# Designing a nanobody against a greasy, loop-built face of a Trm112 family protein

The target is a Trm112 family protein from Sutterella, a family best known for small proteins that partner with methyltransferases. The surface in question is built mostly from loops. Pro6, Phe8, Leu9, Ile47, Pro48 and Phe83 make much of it greasy, but polar backbone runs between them, and two positively charged residues, Arg4 and Arg79, sit close by. A binder therefore has to cover oily, uneven ground without leaving polar groups unsatisfied.

The binder is a nanobody, a single antibody domain that reaches its target mainly through three loops, CDR1, CDR2 and CDR3. Residues are numbered sequentially along each chain.

Target sequence: MTQRIPDFLVCPVCKGKLIAGKSEAAASPEELLCPACALAFPIQDGIPMMLAQDARKLSDEEAAKVKLEAERLSGKAPRPGQF

Starting nanobody: QVQLVESGGGPVEAGGSLRLSCAASGRTDSIYVMAWFRQAPGKEREFLSVLMSFLTTASIADSVKGRFTMSRDPAKITVYLQMNGLKPEDTAVYYCAANIFVLLPHIRRVNGYDDWGQGTQVTVSS

In the starting model, CDR2 does much of the work. Phe54 sits among the target's Ile5, Pro6, Leu9 and Pro48, Leu55 lies against Pro29, Ile43 and Gly46, and Thr56 hydrogen-bonds to Ser28. CDR1 and CDR3 cover Phe8 from other sides. Every structure and every outcome below was computed by a prediction model; none has been tested in the laboratory. Each mutant was built on the incumbent, the best design at that point.

1. The first mutant carried F101N, in CDR3. Phe101 had rested against the target's Phe8, one greasy ring on another. Predicted binding was improved, and F101N joined the incumbent. Asn101 still touched Phe8, while the binder's Tyr32 lost its contact with Pro80. Asn is smaller and more polar than Phe, so perhaps a large ring was not needed here, though the contacts do not show where the gain came from.

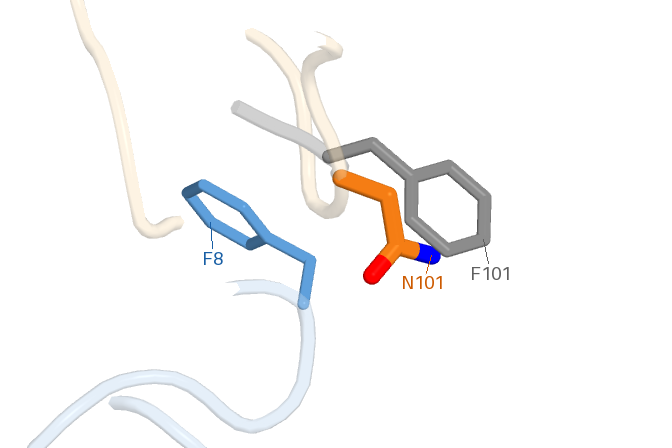
F101N in CDR3 beside the target's Phe8, with the old side chain gray, the new one orange and the target blue. Each close-up shows one of several predicted models, with close polar atoms joined by dashes; the text follows the consensus of the predictions, so the two can differ.

2. Next came S30Y, in CDR1. Ser30 was at the rim of the interface, making only slight contact with the target's Gly81. Predicted binding was unchanged, so Ser30 stayed. Tyr30 found no lasting contact of its own, although the neighboring Tyr32 gained a hydrogen bond to the target's Arg4. A bulky aromatic residue probably adds little where it has nothing to rest on.

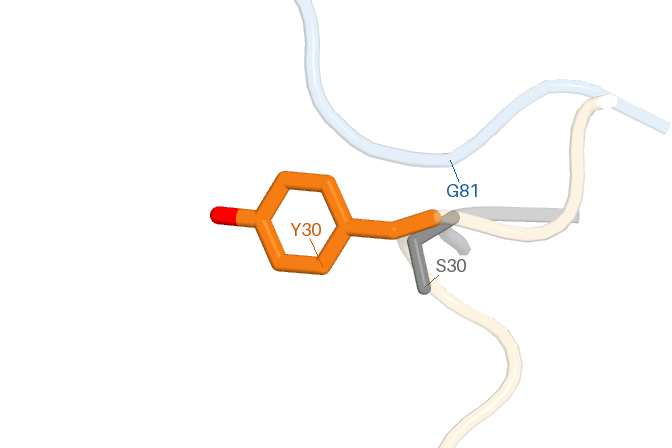
S30Y in CDR1, near the target's Gly81.

3. V33S changed another CDR1 residue. Val33 had placed its small greasy side chain against the target's Phe8. The predicted effect was negative, and the incumbent kept Val33. Ser33 lost Phe8 and made only a glancing contact with Phe83. The likely reason is polarity: Ser offers less greasy surface to an aromatic neighbor than Val does.

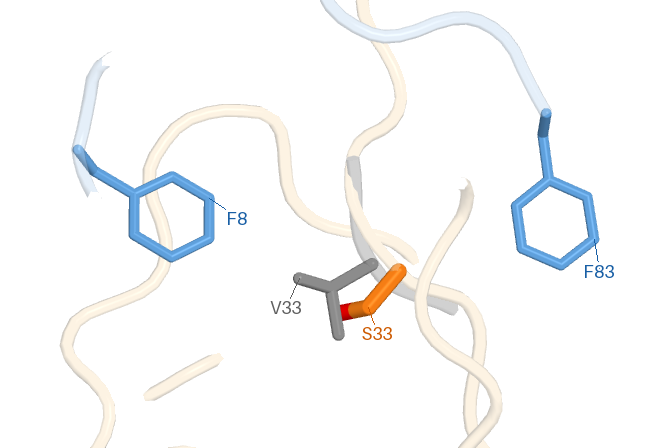
V33S in CDR1, with the target's Phe8 and Phe83.

4. The fourth mutant tested S59T, at the far end of CDR2. Ser59 had hydrogen-bonded through its side chain to the backbone of the target's Asp45 and also touched Ile47. Predicted binding was sharply reduced, and the mutation was dropped. The model no longer settled on a reliable placement for the complex, so there are no new contacts to read. Thr keeps the hydroxyl but adds a methyl group, which suggests that there is little spare room here.

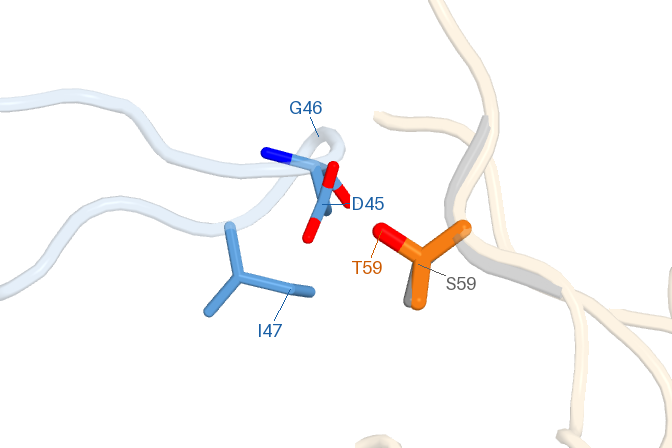
S59T laid onto the earlier design's pose, near the target's Asp45, Gly46 and Ile47.

5. F54I went to the middle of CDR2, where Phe54 was in contact with the target's Ile5, Pro6, Leu9 and Pro29. The predicted effect was strongly negative, and Phe54 remained. Here too the model could not place the binder with confidence. Ile is greasy but smaller than Phe and has no aromatic ring, so greasiness alone was probably not enough to hold this spot.

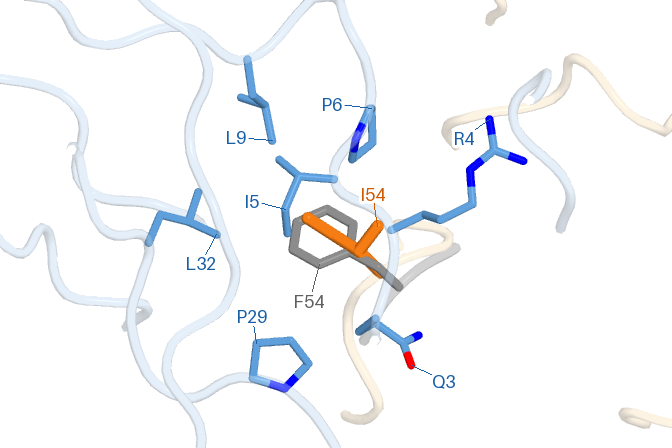
F54I laid onto the earlier design's pose, among the target's Gln3, Arg4, Ile5, Pro6, Leu9, Pro29 and Leu32.

6. The same position was then given a polar side chain, F54N. The residue being replaced was again Phe54, with its contacts to Ile5, Pro6, Leu9 and Pro29. Predicted binding fell heavily, and the incumbent stood. No dependable pose emerged. Asn is both smaller and more polar than Phe, a poor match for such greasy surroundings.

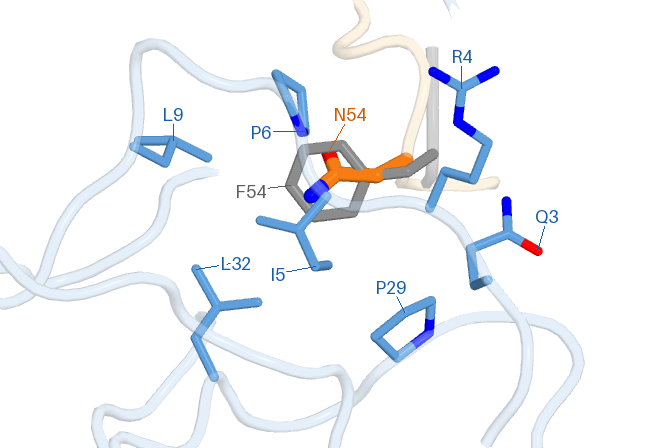
F54N laid onto the earlier design's pose, among the target's Gln3, Arg4, Ile5, Pro6, Leu9, Pro29 and Leu32.

7. D29E lengthened an acidic side chain in CDR1. Asp29 had made light contact with the target's Pro80, Gly81 and Gln82. Predicted binding held level, so Asp29 was kept. Glu29 did settle against Pro80, and its backbone hydrogen-bonded with the backbone of Gly81. The charge was the same before and after, which may be why so little changed.

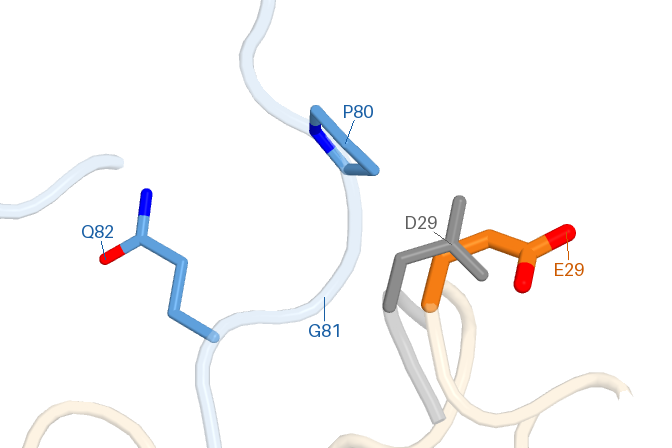
D29E in CDR1, by the target's Pro80, Gly81 and Gln82.

8. M52F replaced a flexible greasy residue in CDR2 with an aromatic one. Met52 had been touching the target's Phe8 and Pro48. The predicted effect was positive, and Phe52 entered the incumbent. It kept both contacts and added Ile47, although the binder's Ile107 gave up its own contact with Ile47. A broad aromatic ring probably suits this cluster of greasy residues better than Met's slender chain.

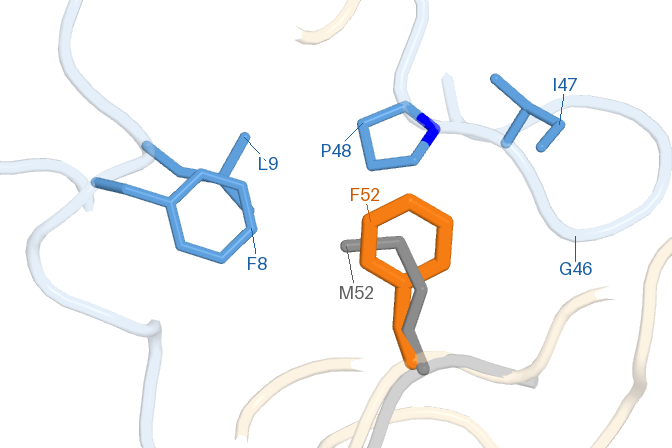
M52F in CDR2, with the target's Phe8, Leu9, Gly46, Ile47 and Pro48.

9. With Phe52 in place, Y32A cut a large CDR1 side chain down to a methyl group. Tyr32 had touched the target's Pro6, Phe8 and Gly81. Predicted binding was improved, and Ala32 was carried forward. Ala32 still met Pro6 and Phe8 but not Gly81, and the binder's Ser53 lost Gln82. In exchange, Asn101 touched Phe8 and Ile107 regained Ile47. The smaller residue may have let its neighbors sit closer, but that is an inference.

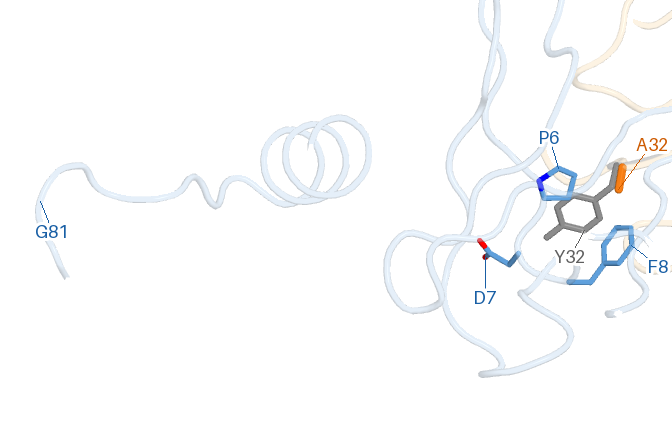
Y32A in CDR1, near the target's Pro6, Asp7, Phe8 and Gly81.

10. S53E put a negative charge into CDR2. Ser53 had only brushed the target's Gln3, Arg4 and Pro6. The prediction showed no real difference, so Ser53 stayed for the moment. Glu53 nonetheless lay against Gly81, Gln82 and Phe83, and its side chain hydrogen-bonded to the backbone of Gln82. The binder's Phe54 lost its contact with Gln3. More contacts did not translate into a better prediction, and the model does not explain why.

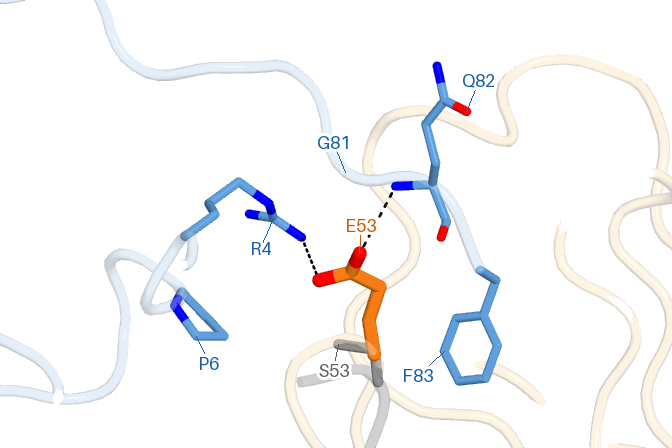
S53E in CDR2, with the target's Arg4, Pro6, Gly81, Gln82 and Phe83.

11. Four mutations then came together: I31L in CDR1, L51Q and S53E in CDR2, and L103E in CDR3. Ile31, Leu51 and Leu103 had no lasting contact with the target, and Ser53 made only its slight ones. Predicted binding was improved, and all four were carried forward. Leu31 hydrogen-bonded through its backbone to Arg4, Gln51 touched Phe83, and Glu53 formed salt bridges with Arg4 and Arg79 while still reaching Gln82. Glu103 touched nothing. S53E alone had made no difference, so the gain belongs to the group or to a member not tested separately. The opposite charges of Glu53 and the two arginines do at least make a sensible pairing.

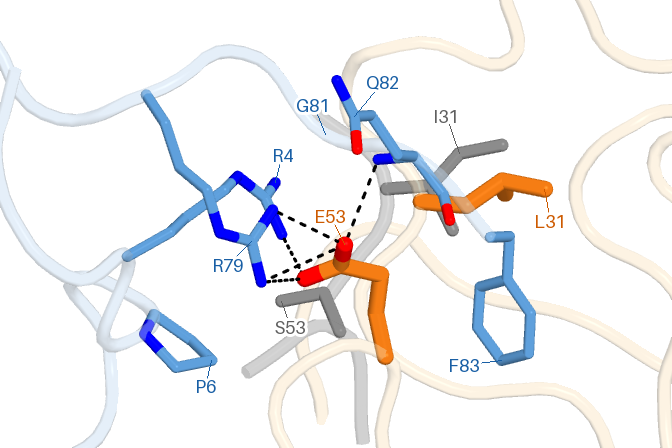
S53E and I31L, with the target's Arg4, Pro6, Arg79, Gly81, Gln82 and Phe83.

12. Another group followed: S30R in CDR1, F52I and F54G in CDR2, and I100T in CDR3. Ser30 and Ile100 had made slight contact with Arg4 and Phe8 respectively. Phe52 covered Phe8, Ile47 and Pro48, and Phe54 sat among Ile5, Pro6, Leu9, Pro29 and Leu32. Predicted binding dropped steeply, and none of the four was kept. Ile52 held Pro48 and touched Pro6, while Gly54 kept only faint contacts. Arg30 had no lasting contact, Thr100 still grazed Phe8, and Glu53 lost its salt bridge with Arg79. The mutations cannot be separated here, but Gly has no side chain to fill the space Phe54 left, in keeping with the earlier failures at that position.

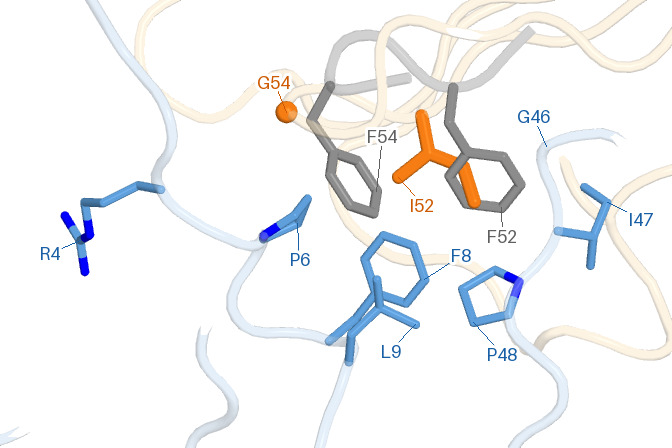
F54G and F52I in CDR2, with the target's Arg4, Pro6, Phe8, Leu9, Gly46, Ile47 and Pro48.

13. F52L tested position 52 alone. Phe52 was in contact with the target's Phe8, Ile47 and Pro48. The predicted effect was negative, and Phe52 stayed. Leu52 kept only Pro48, and Ala32 lost Pro6, although the binder's Leu104 picked up Pro48. Leu is greasy but smaller and not aromatic, so it probably covers less of this patch.

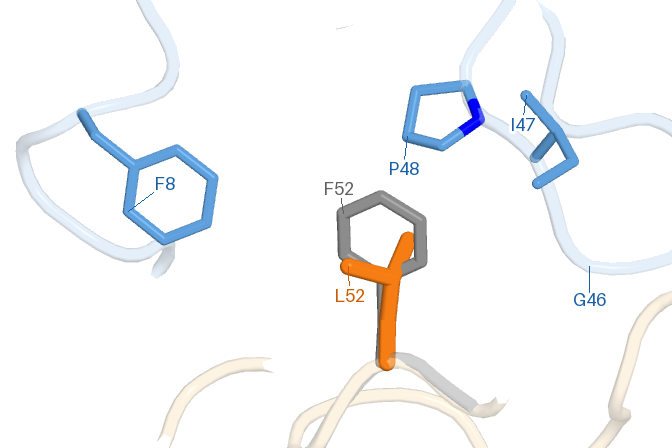
F52L in CDR2, by the target's Phe8, Gly46, Ile47 and Pro48.

14. N101D returned to CDR3, swapping a neutral polar residue for a charged one of similar size. Asn101 had been touching the target's Phe8. Predicted binding was about the same, and Asn101 remained. Asp101 kept the Phe8 contact, and Leu104 gained one with Pro48. The similar size of the two side chains may explain the small effect.

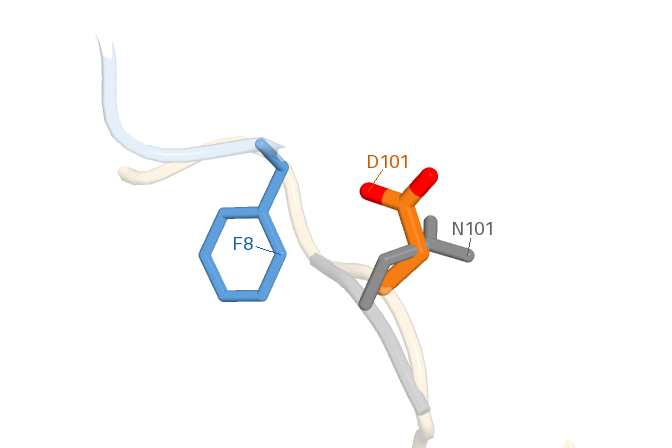
N101D in CDR3, beside the target's Phe8.

15. The next mutant combined A32S in CDR1 with F52L, E53K and T56S in CDR2. Ala32 touched Pro6 and Phe8, Phe52 covered Phe8, Ile47 and Pro48, and Glu53 bridged Arg4 and Arg79. Thr56 touched Ala27 and Ser28 and hydrogen-bonded to Ser28 through both backbone and side chain. Predicted binding was reduced, so the incumbent stood. Ser32 lost Phe8, Leu52 kept only Pro48, and Lys53 was left with Gln3. Ser56 preserved its hydrogen bonds. F52L was already unfavorable alone and may account for some of the loss; Lys53 also brings a positive charge toward two arginines, but its share is unknown.

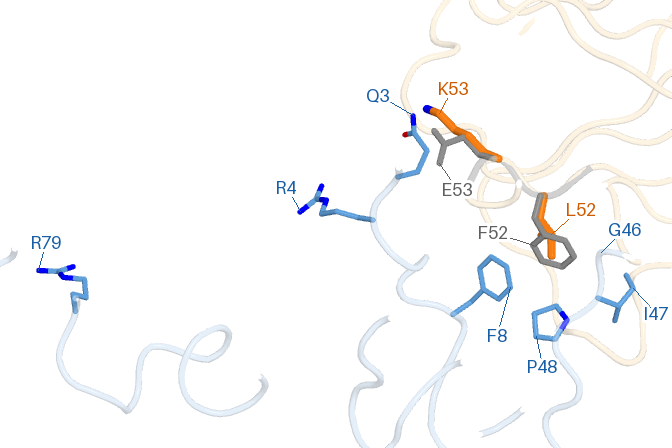
E53K and F52L in CDR2, with the target's Gln3, Arg4, Phe8, Gly46, Ile47, Pro48 and Arg79.

16. D29S, E53M, T56S and N101D were made together. Asp29 shared a backbone hydrogen bond with Gly81, Glu53 held its salt bridges, Thr56 its hydrogen bonds to Ser28, and Asn101 its contact with Phe8. Predicted binding was far lower, and the group was dropped. The whole binder shifted on the target. Ser29 and Met53 had no lasting contacts, while Ser56 and Asp101 made only faint ones. N101D had been neutral alone, so the trouble probably lies with the others or the combination. Met cannot replace the charge of Glu53, but its part in the loss cannot be isolated.

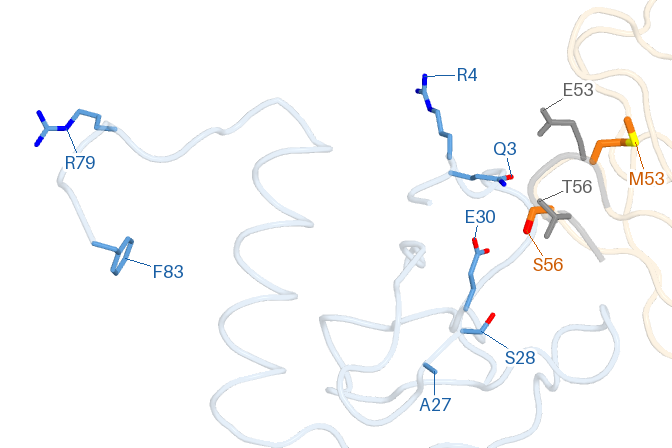
E53M and T56S in CDR2, with the target's Gln3, Arg4, Ala27, Ser28, Glu30, Arg79 and Phe83.

17. L55D placed an acid in CDR2. Leu55 had nestled against the target's Pro29, Ile43 and Gly46. The predicted effect was severely negative, and Leu55 was retained. No trustworthy pose came back. A negative charge is a poor replacement for a greasy side chain facing Pro29 and Ile43, which is the likeliest explanation.

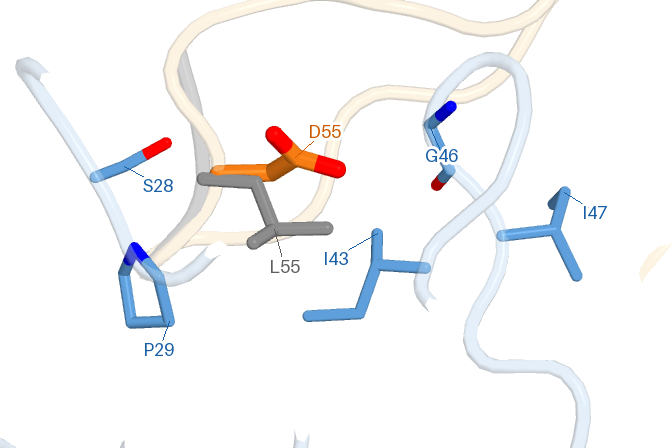
L55D laid onto the earlier design's pose, near the target's Ser28, Pro29, Ile43, Gly46 and Ile47.

18. F52R, E53F and L55R in CDR2 were joined by L104D in CDR3. Phe52 and Leu55 had their greasy contacts, Glu53 its salt bridges, and Leu104 touched Leu9 and Met50. Predicted binding collapsed, and the incumbent was unchanged. The model gave no reliable arrangement. Three greasy residues had become charged and one charged residue greasy, a likely mismatch throughout, though no single mutation can be blamed.

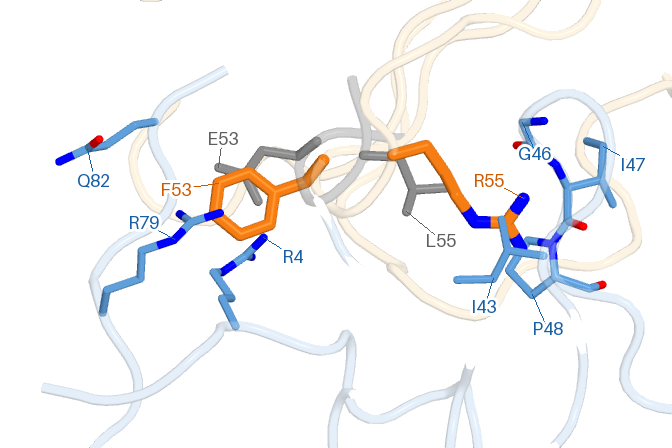
E53F and L55R laid onto the earlier design's pose, with the target's Arg4, Ile43, Gly46, Ile47, Pro48, Arg79 and Gln82.

The best design overall was therefore the mutant from paragraph 11. It differs from the start by I31L, Y32A, L51Q, M52F, S53E, F101N and L103E, and its predicted binding is far better than the starting design's.

Final nanobody: QVQLVESGGGPVEAGGSLRLSCAASGRTDSLAVMAWFRQAPGKEREFLSVQFEFLTTASIADSVKGRFTMSRDPAKITVYLQMNGLKPEDTAVYYCAANINVELPHIRRVNGYDDWGQGTQVTVSS

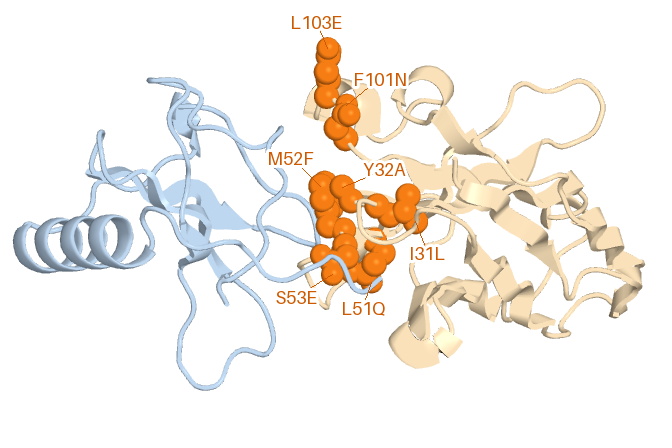
The whole final complex, with the target pale blue, the binder pale orange and the side chains that differ from the start shown as orange spheres.

What does this target want from a binder? The predictions favor a greasy CDR2 core. Position 54 calls for Phe: Ile and Asn each failed badly alone, and Gly appeared in a group that did too. Position 55 favors Leu, and a charge there looks costly. Position 52 favors an aromatic residue, since Phe was predicted to beat both Met and Leu in single changes.

Around that core, fit and polarity matter. Ser59 is best left alone, as even one added methyl group was harmful. Val33 is preferred to Ser. Small Ala32 was favored over Tyr, and Asn101 over Phe, with Asp about equal to Asn. Thr56 hydrogen-bonds to Ser28, but its replacement was tried only within groups, so its importance is unsettled.

Glu53 suits the positive charges of Arg4 and Arg79, yet it made no difference alone, so it is best seen as a reasonable partner rather than a proven driver. At the rim, S30Y and D29E changed little. The predictions advise against putting charges into the greasy center, shrinking Phe54, or assuming that more contacts mean tighter binding.